# A Minibinder at the Surface of an Acinetobacter Universal Stress Protein

The target was a universal stress protein from Acinetobacter, possibly a single domain of it, and the binder was a helical miniprotein of 63 residues. All structures and changes in binding came from computational prediction, not measurement.

Target sequence: MTYQKILVAIDDSEIAVNVIQEAAQLAKALNSEITVVEVMTLDPYLADAYLKLGQSNELIERVRSYVQENLDKAEKKFEDLGLTVGTQILEGFSIHEEIIGAAQNLGSDLIIMGSHGRTGIKKFILGSVAQKVLGESHIPVLIVR

Starting design: MTPEEFYKTLNPSDRRAFERIMNNKGRKKLFLFEVQLMIDDGKTPLEAYQETFLVFKSSFGLN

The binder's third helix lay against a target helix, with Leu30 resting on target Arg62, Val63 and Tyr66, and Glu34 forming a salt bridge to Arg62. Binder Asn24 and Arg27 each spanned target Asp12 and Tyr66. From the fourth helix, Leu54, Val55 and Phe60 met hydrophobic side chains, while Ser58, Ser59 and the following loop's Gly61 hydrogen-bonded to Thr41 in a target strand.

Each variant carried replacements in the binder and was compared with the template, the best design up to that point.

## 1. E34D

The E34D variant was predicted to leave the binder about as able to bind as before. The shorter aspartate still reached target Leu59 and kept the salt bridge to Arg62. The starting design remained the template.

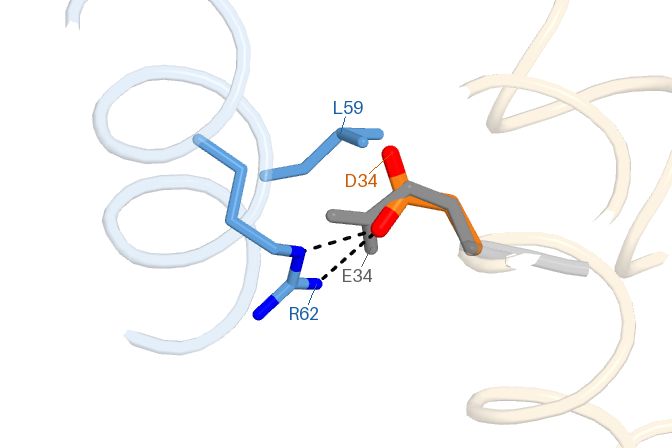
E34D beside target Leu59 and Arg62, with the old side chain gray, the new one orange and target residues blue. Each close-up shows one of several predicted models, with close polar atoms joined by dashes; the discussion ignores those that don't recur across predictions.

## 2. F33E and D41K

The binder was modified through F33E and D41K, and its predicted affinity rose. In the third helix, Asp41 had lacked a steady partner, whereas Lys41 formed a salt bridge to target Glu58. Binder Phe33 had only grazed target Arg62, and Glu33 made no lasting contact. The new charge pair was a plausible cause, although neither replacement was tested alone. Both were carried forward.

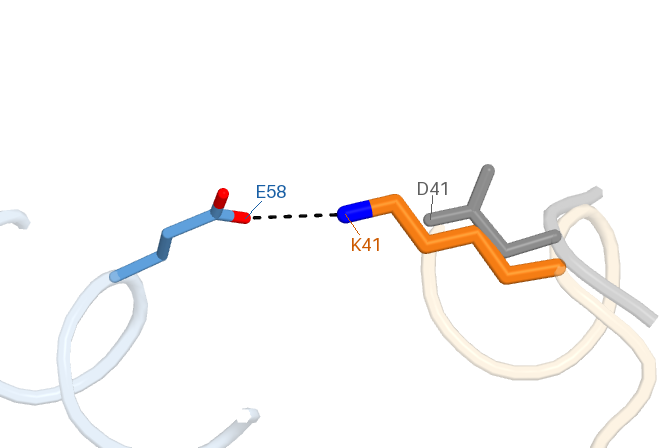
D41K beside target Glu58.

## 3. G26V

Next came G26V, which greatly worsened modelled binding. Binder Gly26 had lain at the edge of target Tyr66, and with valine there no reliable complex emerged. A branched side chain may have crowded the ring or strained the third helix.

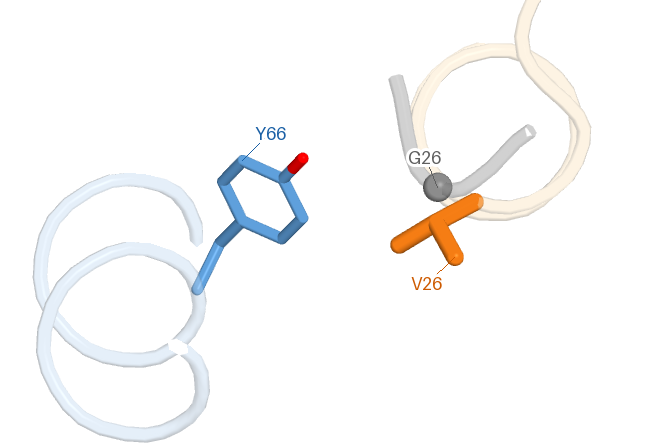
G26V beside target Tyr66.

## 4. R20A and S59T

Once the binder acquired R20A and S59T, the complex was expected to be more stable. Binder Thr59 kept serine's backbone hydrogen bonds to target Thr41 and, with an extra methyl group, also packed against Met40. In the second helix, Ala20 gave up arginine's glancing contact with target His116. Elsewhere, binder Glu33 gained a salt bridge to target Arg62. The credit could not be divided, and both replacements entered the template.

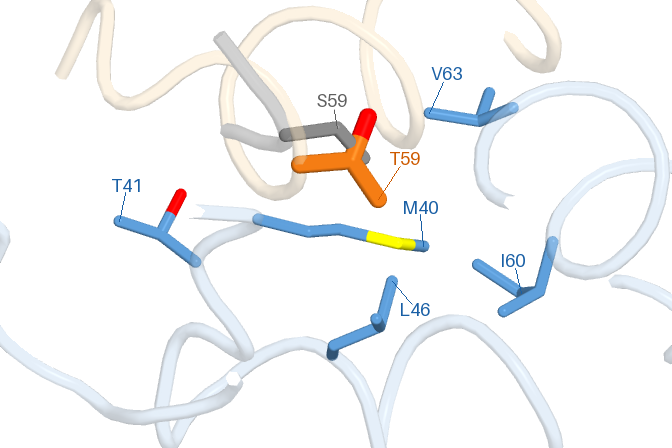
S59T among target Met40, Thr41, Leu46, Ile60 and Val63.

## 5. G26V and E34F

Built from this template, the variant with G26V and E34F was predicted to be much the weaker binder. It could not be placed on the target with confidence. Phenylalanine removed the charge that had paired with target Arg62, but G26V alone had been similarly disruptive, so the effect of E34F remained unknown.

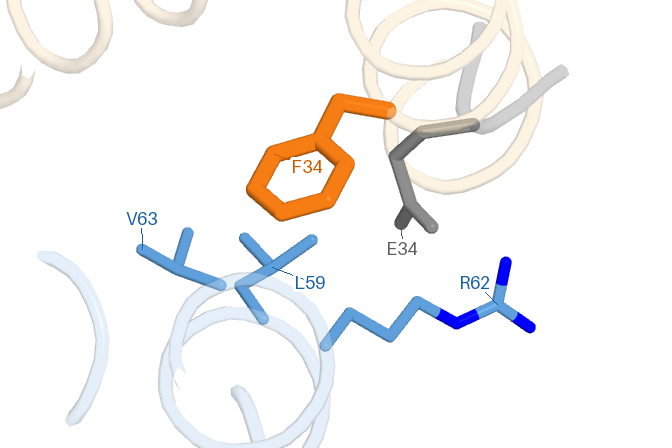
E34F beside target Leu59, Arg62 and Val63.

## 6. R27F

For R27F, computed affinity was severely compromised. Binder Arg27 had packed against target Asp12 and Tyr66 and formed a salt bridge with the aspartate. Phenylalanine yielded no dependable binding arrangement, perhaps because a rigid, neutral ring suited this polar site poorly.

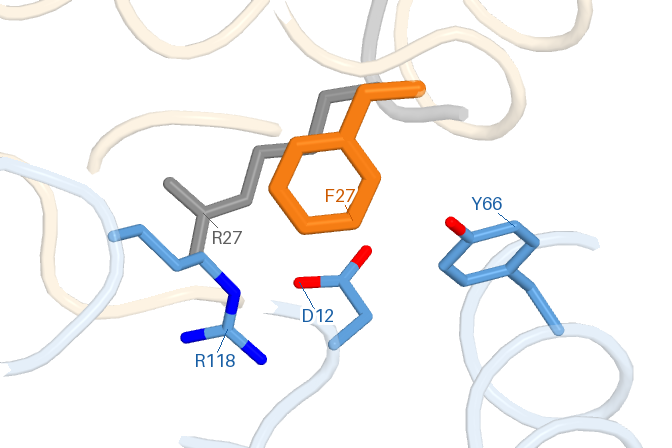
R27F among target Asp12, Tyr66 and Arg118.

## 7. E33I and E34D

Together, E33I and E34D were predicted to leave the binder far less able to bind. Both glutamates had paired with target Arg62, and the variant had no convincing bound structure. Suspicion fell on isoleucine, since E34D had been neutral earlier, but that comparison involved a different template, which had tolerated phenylalanine at position 33.

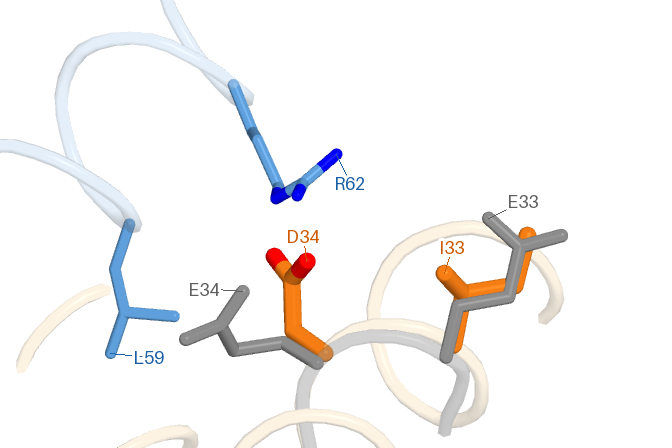
E33I and E34D beside target Leu59 and Arg62.

## 8. N24L and L54I

The binder was altered through N24L and L54I, and its modelled affinity fell sharply. Its loop residue Asn24 had hydrogen-bonded to target Tyr66 and the backbone of Asp12, whereas leucine merely rested against Asp12 and Ser13. Binder position 54 shifted from target Ala49 to Leu46. The lost hydrogen bonds offered a likely explanation, though L54I could have contributed.

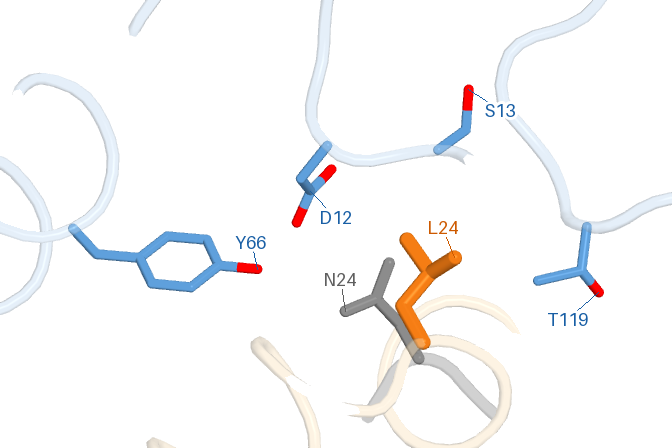
N24L among target Asp12, Ser13, Tyr66 and Thr119.

## 9. L30Q

The next case was L30Q, which worsened predicted binding. Leucine had covered target Arg62, Val63 and Tyr66, but glutamine retained only Tyr66, and the salt bridge from binder Glu33 disappeared. A polar amide was presumably a poor match for this largely hydrocarbon surface.

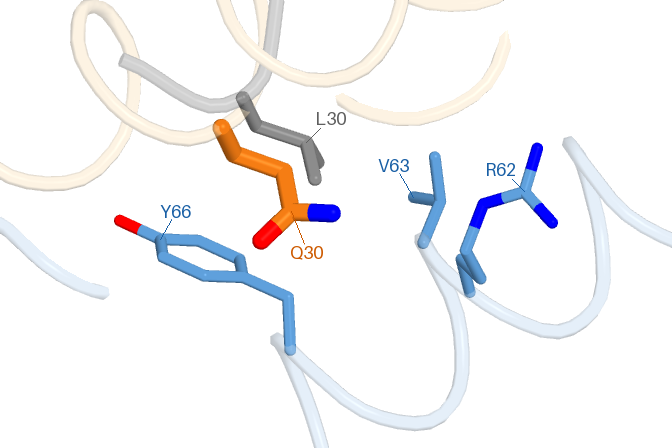
L30Q against target Arg62, Val63 and Tyr66.

## 10. R27G

With R27G in the binder, the complex was expected to be less stable. Glycine preserved the backbone hydrogen bond to target Tyr66 but surrendered the side-chain packing and the salt bridge to Asp12. The penalty was milder than with phenylalanine, suggesting that an ill-fitting side chain cost more here than an absent one.

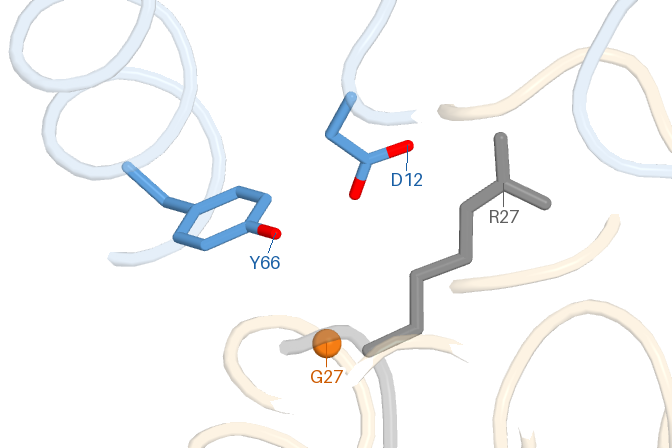
R27G beside target Asp12 and Tyr66.

## 11. E34Y

The E34Y variant, built from the same template, was computed to be a far weaker binder. Tyrosine lay against target Glu58, Leu59 and Arg62 and hydrogen-bonded to Tyr50, yet Arg62 lost its salt bridges to binder positions 33 and 34. Broader packing apparently could not compensate for the missing charge pairing.

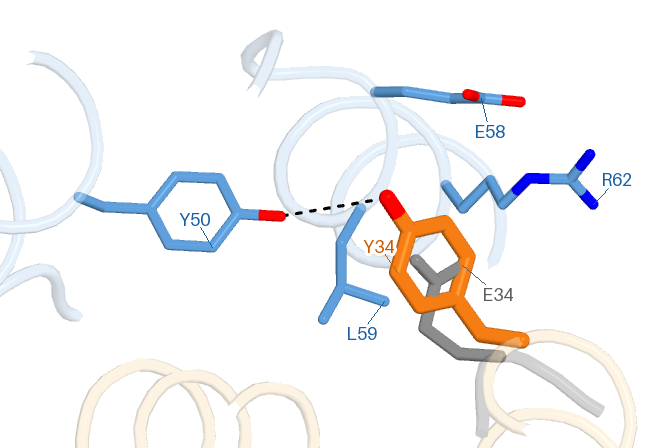
E34Y among target Tyr50, Glu58, Leu59 and Arg62.

## 12. L30E

Predicted affinity for L30E was badly compromised. Glutamate gained a salt bridge to target Arg62, but lost leucine's contact with Val63 and approached the like charge of target Glu69. As with glutamine, reduced hydrophobic cover probably mattered, and repulsion may have deepened the loss.

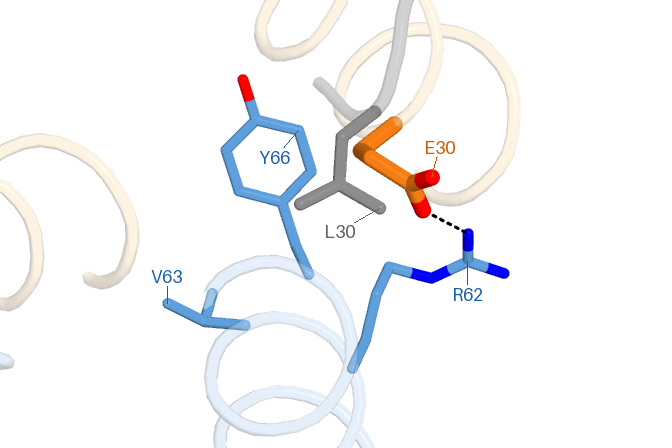
L30E against target Arg62, Val63 and Tyr66.

## 13. V55N and S58R

The pair V55N and S58R was expected to leave the binder much less able to bind. In the fourth helix, Val55 had touched target Leu46 and Leu59, while Ser58 had hydrogen-bonded to target Thr41 and Asp43. The variant gave no trustworthy placement. Added polarity at position 55, added bulk and charge at 58, or both may have been responsible.

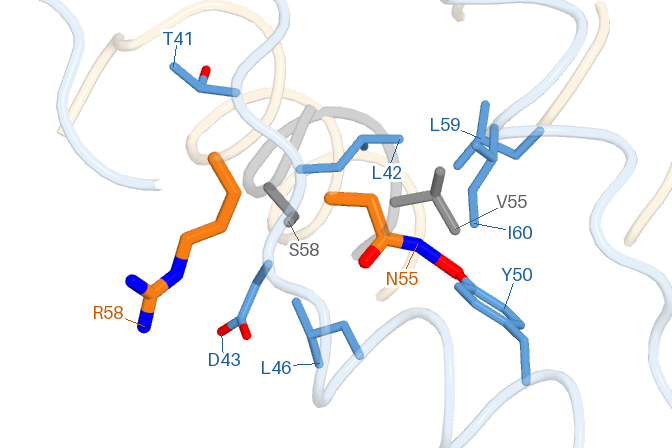
V55N and S58R among target Thr41, Leu42, Asp43, Leu46, Tyr50, Leu59 and Ile60.

## 14. N24H and K41N

The binder was changed through N24H and K41N, and its computed affinity fell. Histidine kept the hydrogen bond to the backbone of target Asp12 but not that to Tyr66, and binder Asn41 lost lysine's salt bridge to target Glu58. Either loss could have mattered. Variant 4 remained the template.

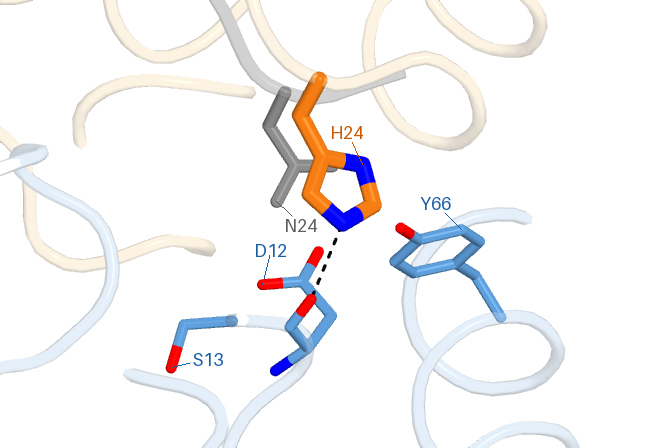
N24H beside target Asp12, Ser13 and Tyr66.

## 15. E34D

E34D was then considered again, and it greatly improved predicted binding. Aspartate kept the contact with target Leu59 and the salt bridge to Arg62, and now also packed against that arginine. Binder Leu37, Met38 and Thr59 gained contacts with target Glu58, Leu59 and Val63, respectively, suggesting that the shorter acid let the helices settle closer.

The same replacement had been neutral in variant 1, so its value apparently depended on the replacements adopted since, although the contacts did not reveal which. It was carried forward.

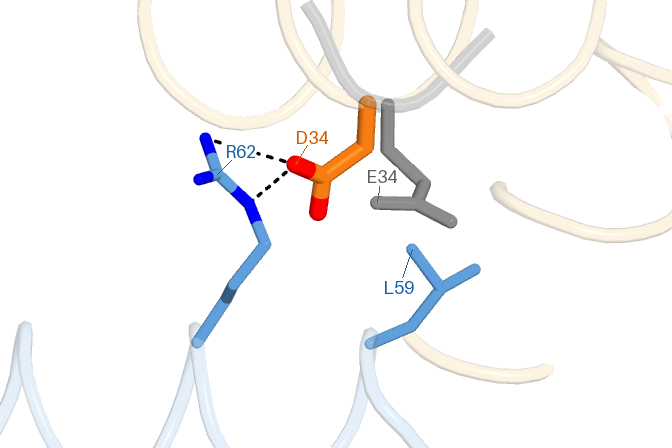
E34D beside target Leu59 and Arg62.

## 16. S13E and T59N

When the binder acquired S13E and T59N, the modelled complex became less stable. Position 13, in the second helix, had no steady contact before or after. Binder Asn59 retained threonine's contacts and added a hydrogen bond to the backbone of target Thr41. Binder Arg27 drew near the like charge of target Arg118, but the contacts did not clearly explain the decline. Neither replacement was kept.

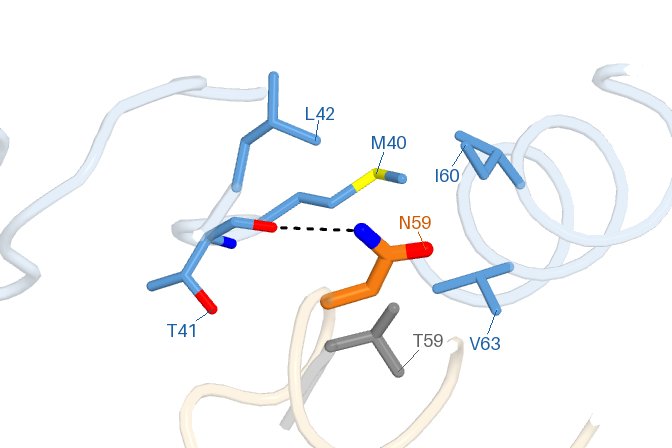
T59N among target Met40, Thr41, Leu42, Ile60 and Val63.

## The resulting design

Variant 15 ranked highest overall. It carried R20A, F33E, E34D, D41K and S59T, had a confidently modelled interface, and was predicted to bind far better than the starting design.

Final design: MTPEEFYKTLNPSDRRAFEAIMNNKGRKKLFLEDVQLMIDKGKTPLEAYQETFLVFKSTFGLN

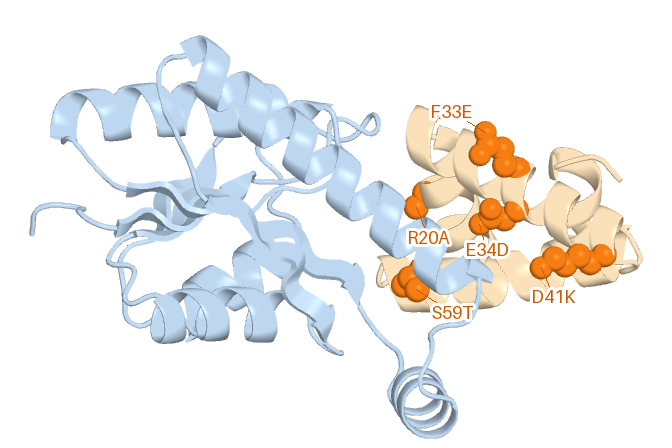
The whole final complex, with the target pale blue, the binder pale orange and side chains that differ from the start as orange spheres.

## What the target wanted from a binder

Along the target helix, the predictions favored a hydrophobic center bordered by complementary charges. Binder Leu30 and Phe60 covered target Val63 and Tyr66, while Met38 and Val55 met target Leu59. Acids at binder positions 33 and 34 paired with target Arg62, with aspartate preferred at 34 in the later template, and binder Lys41 paired with target Glu58.

At the target's Asp12 loop, the predictions favored keeping binder Arg27 for its charge, Asn24 for its hydrogen bonding and glycine at position 26. Beside target Thr41, they favored the small hydroxyl-bearing Ser58 and Thr59 of the binder. The preferences at positions 24, 33, 41, 55, 58 and 59 rested only on paired replacements, and Met38 and Phe60 were never varied.

The predictions disfavored polar side chains at binder position 30, valine at 26, loss of arginine at 27 and tyrosine at 34. A new hydrogen bond or salt bridge did not make up for disturbing the hydrophobic center or the charge pairs around it.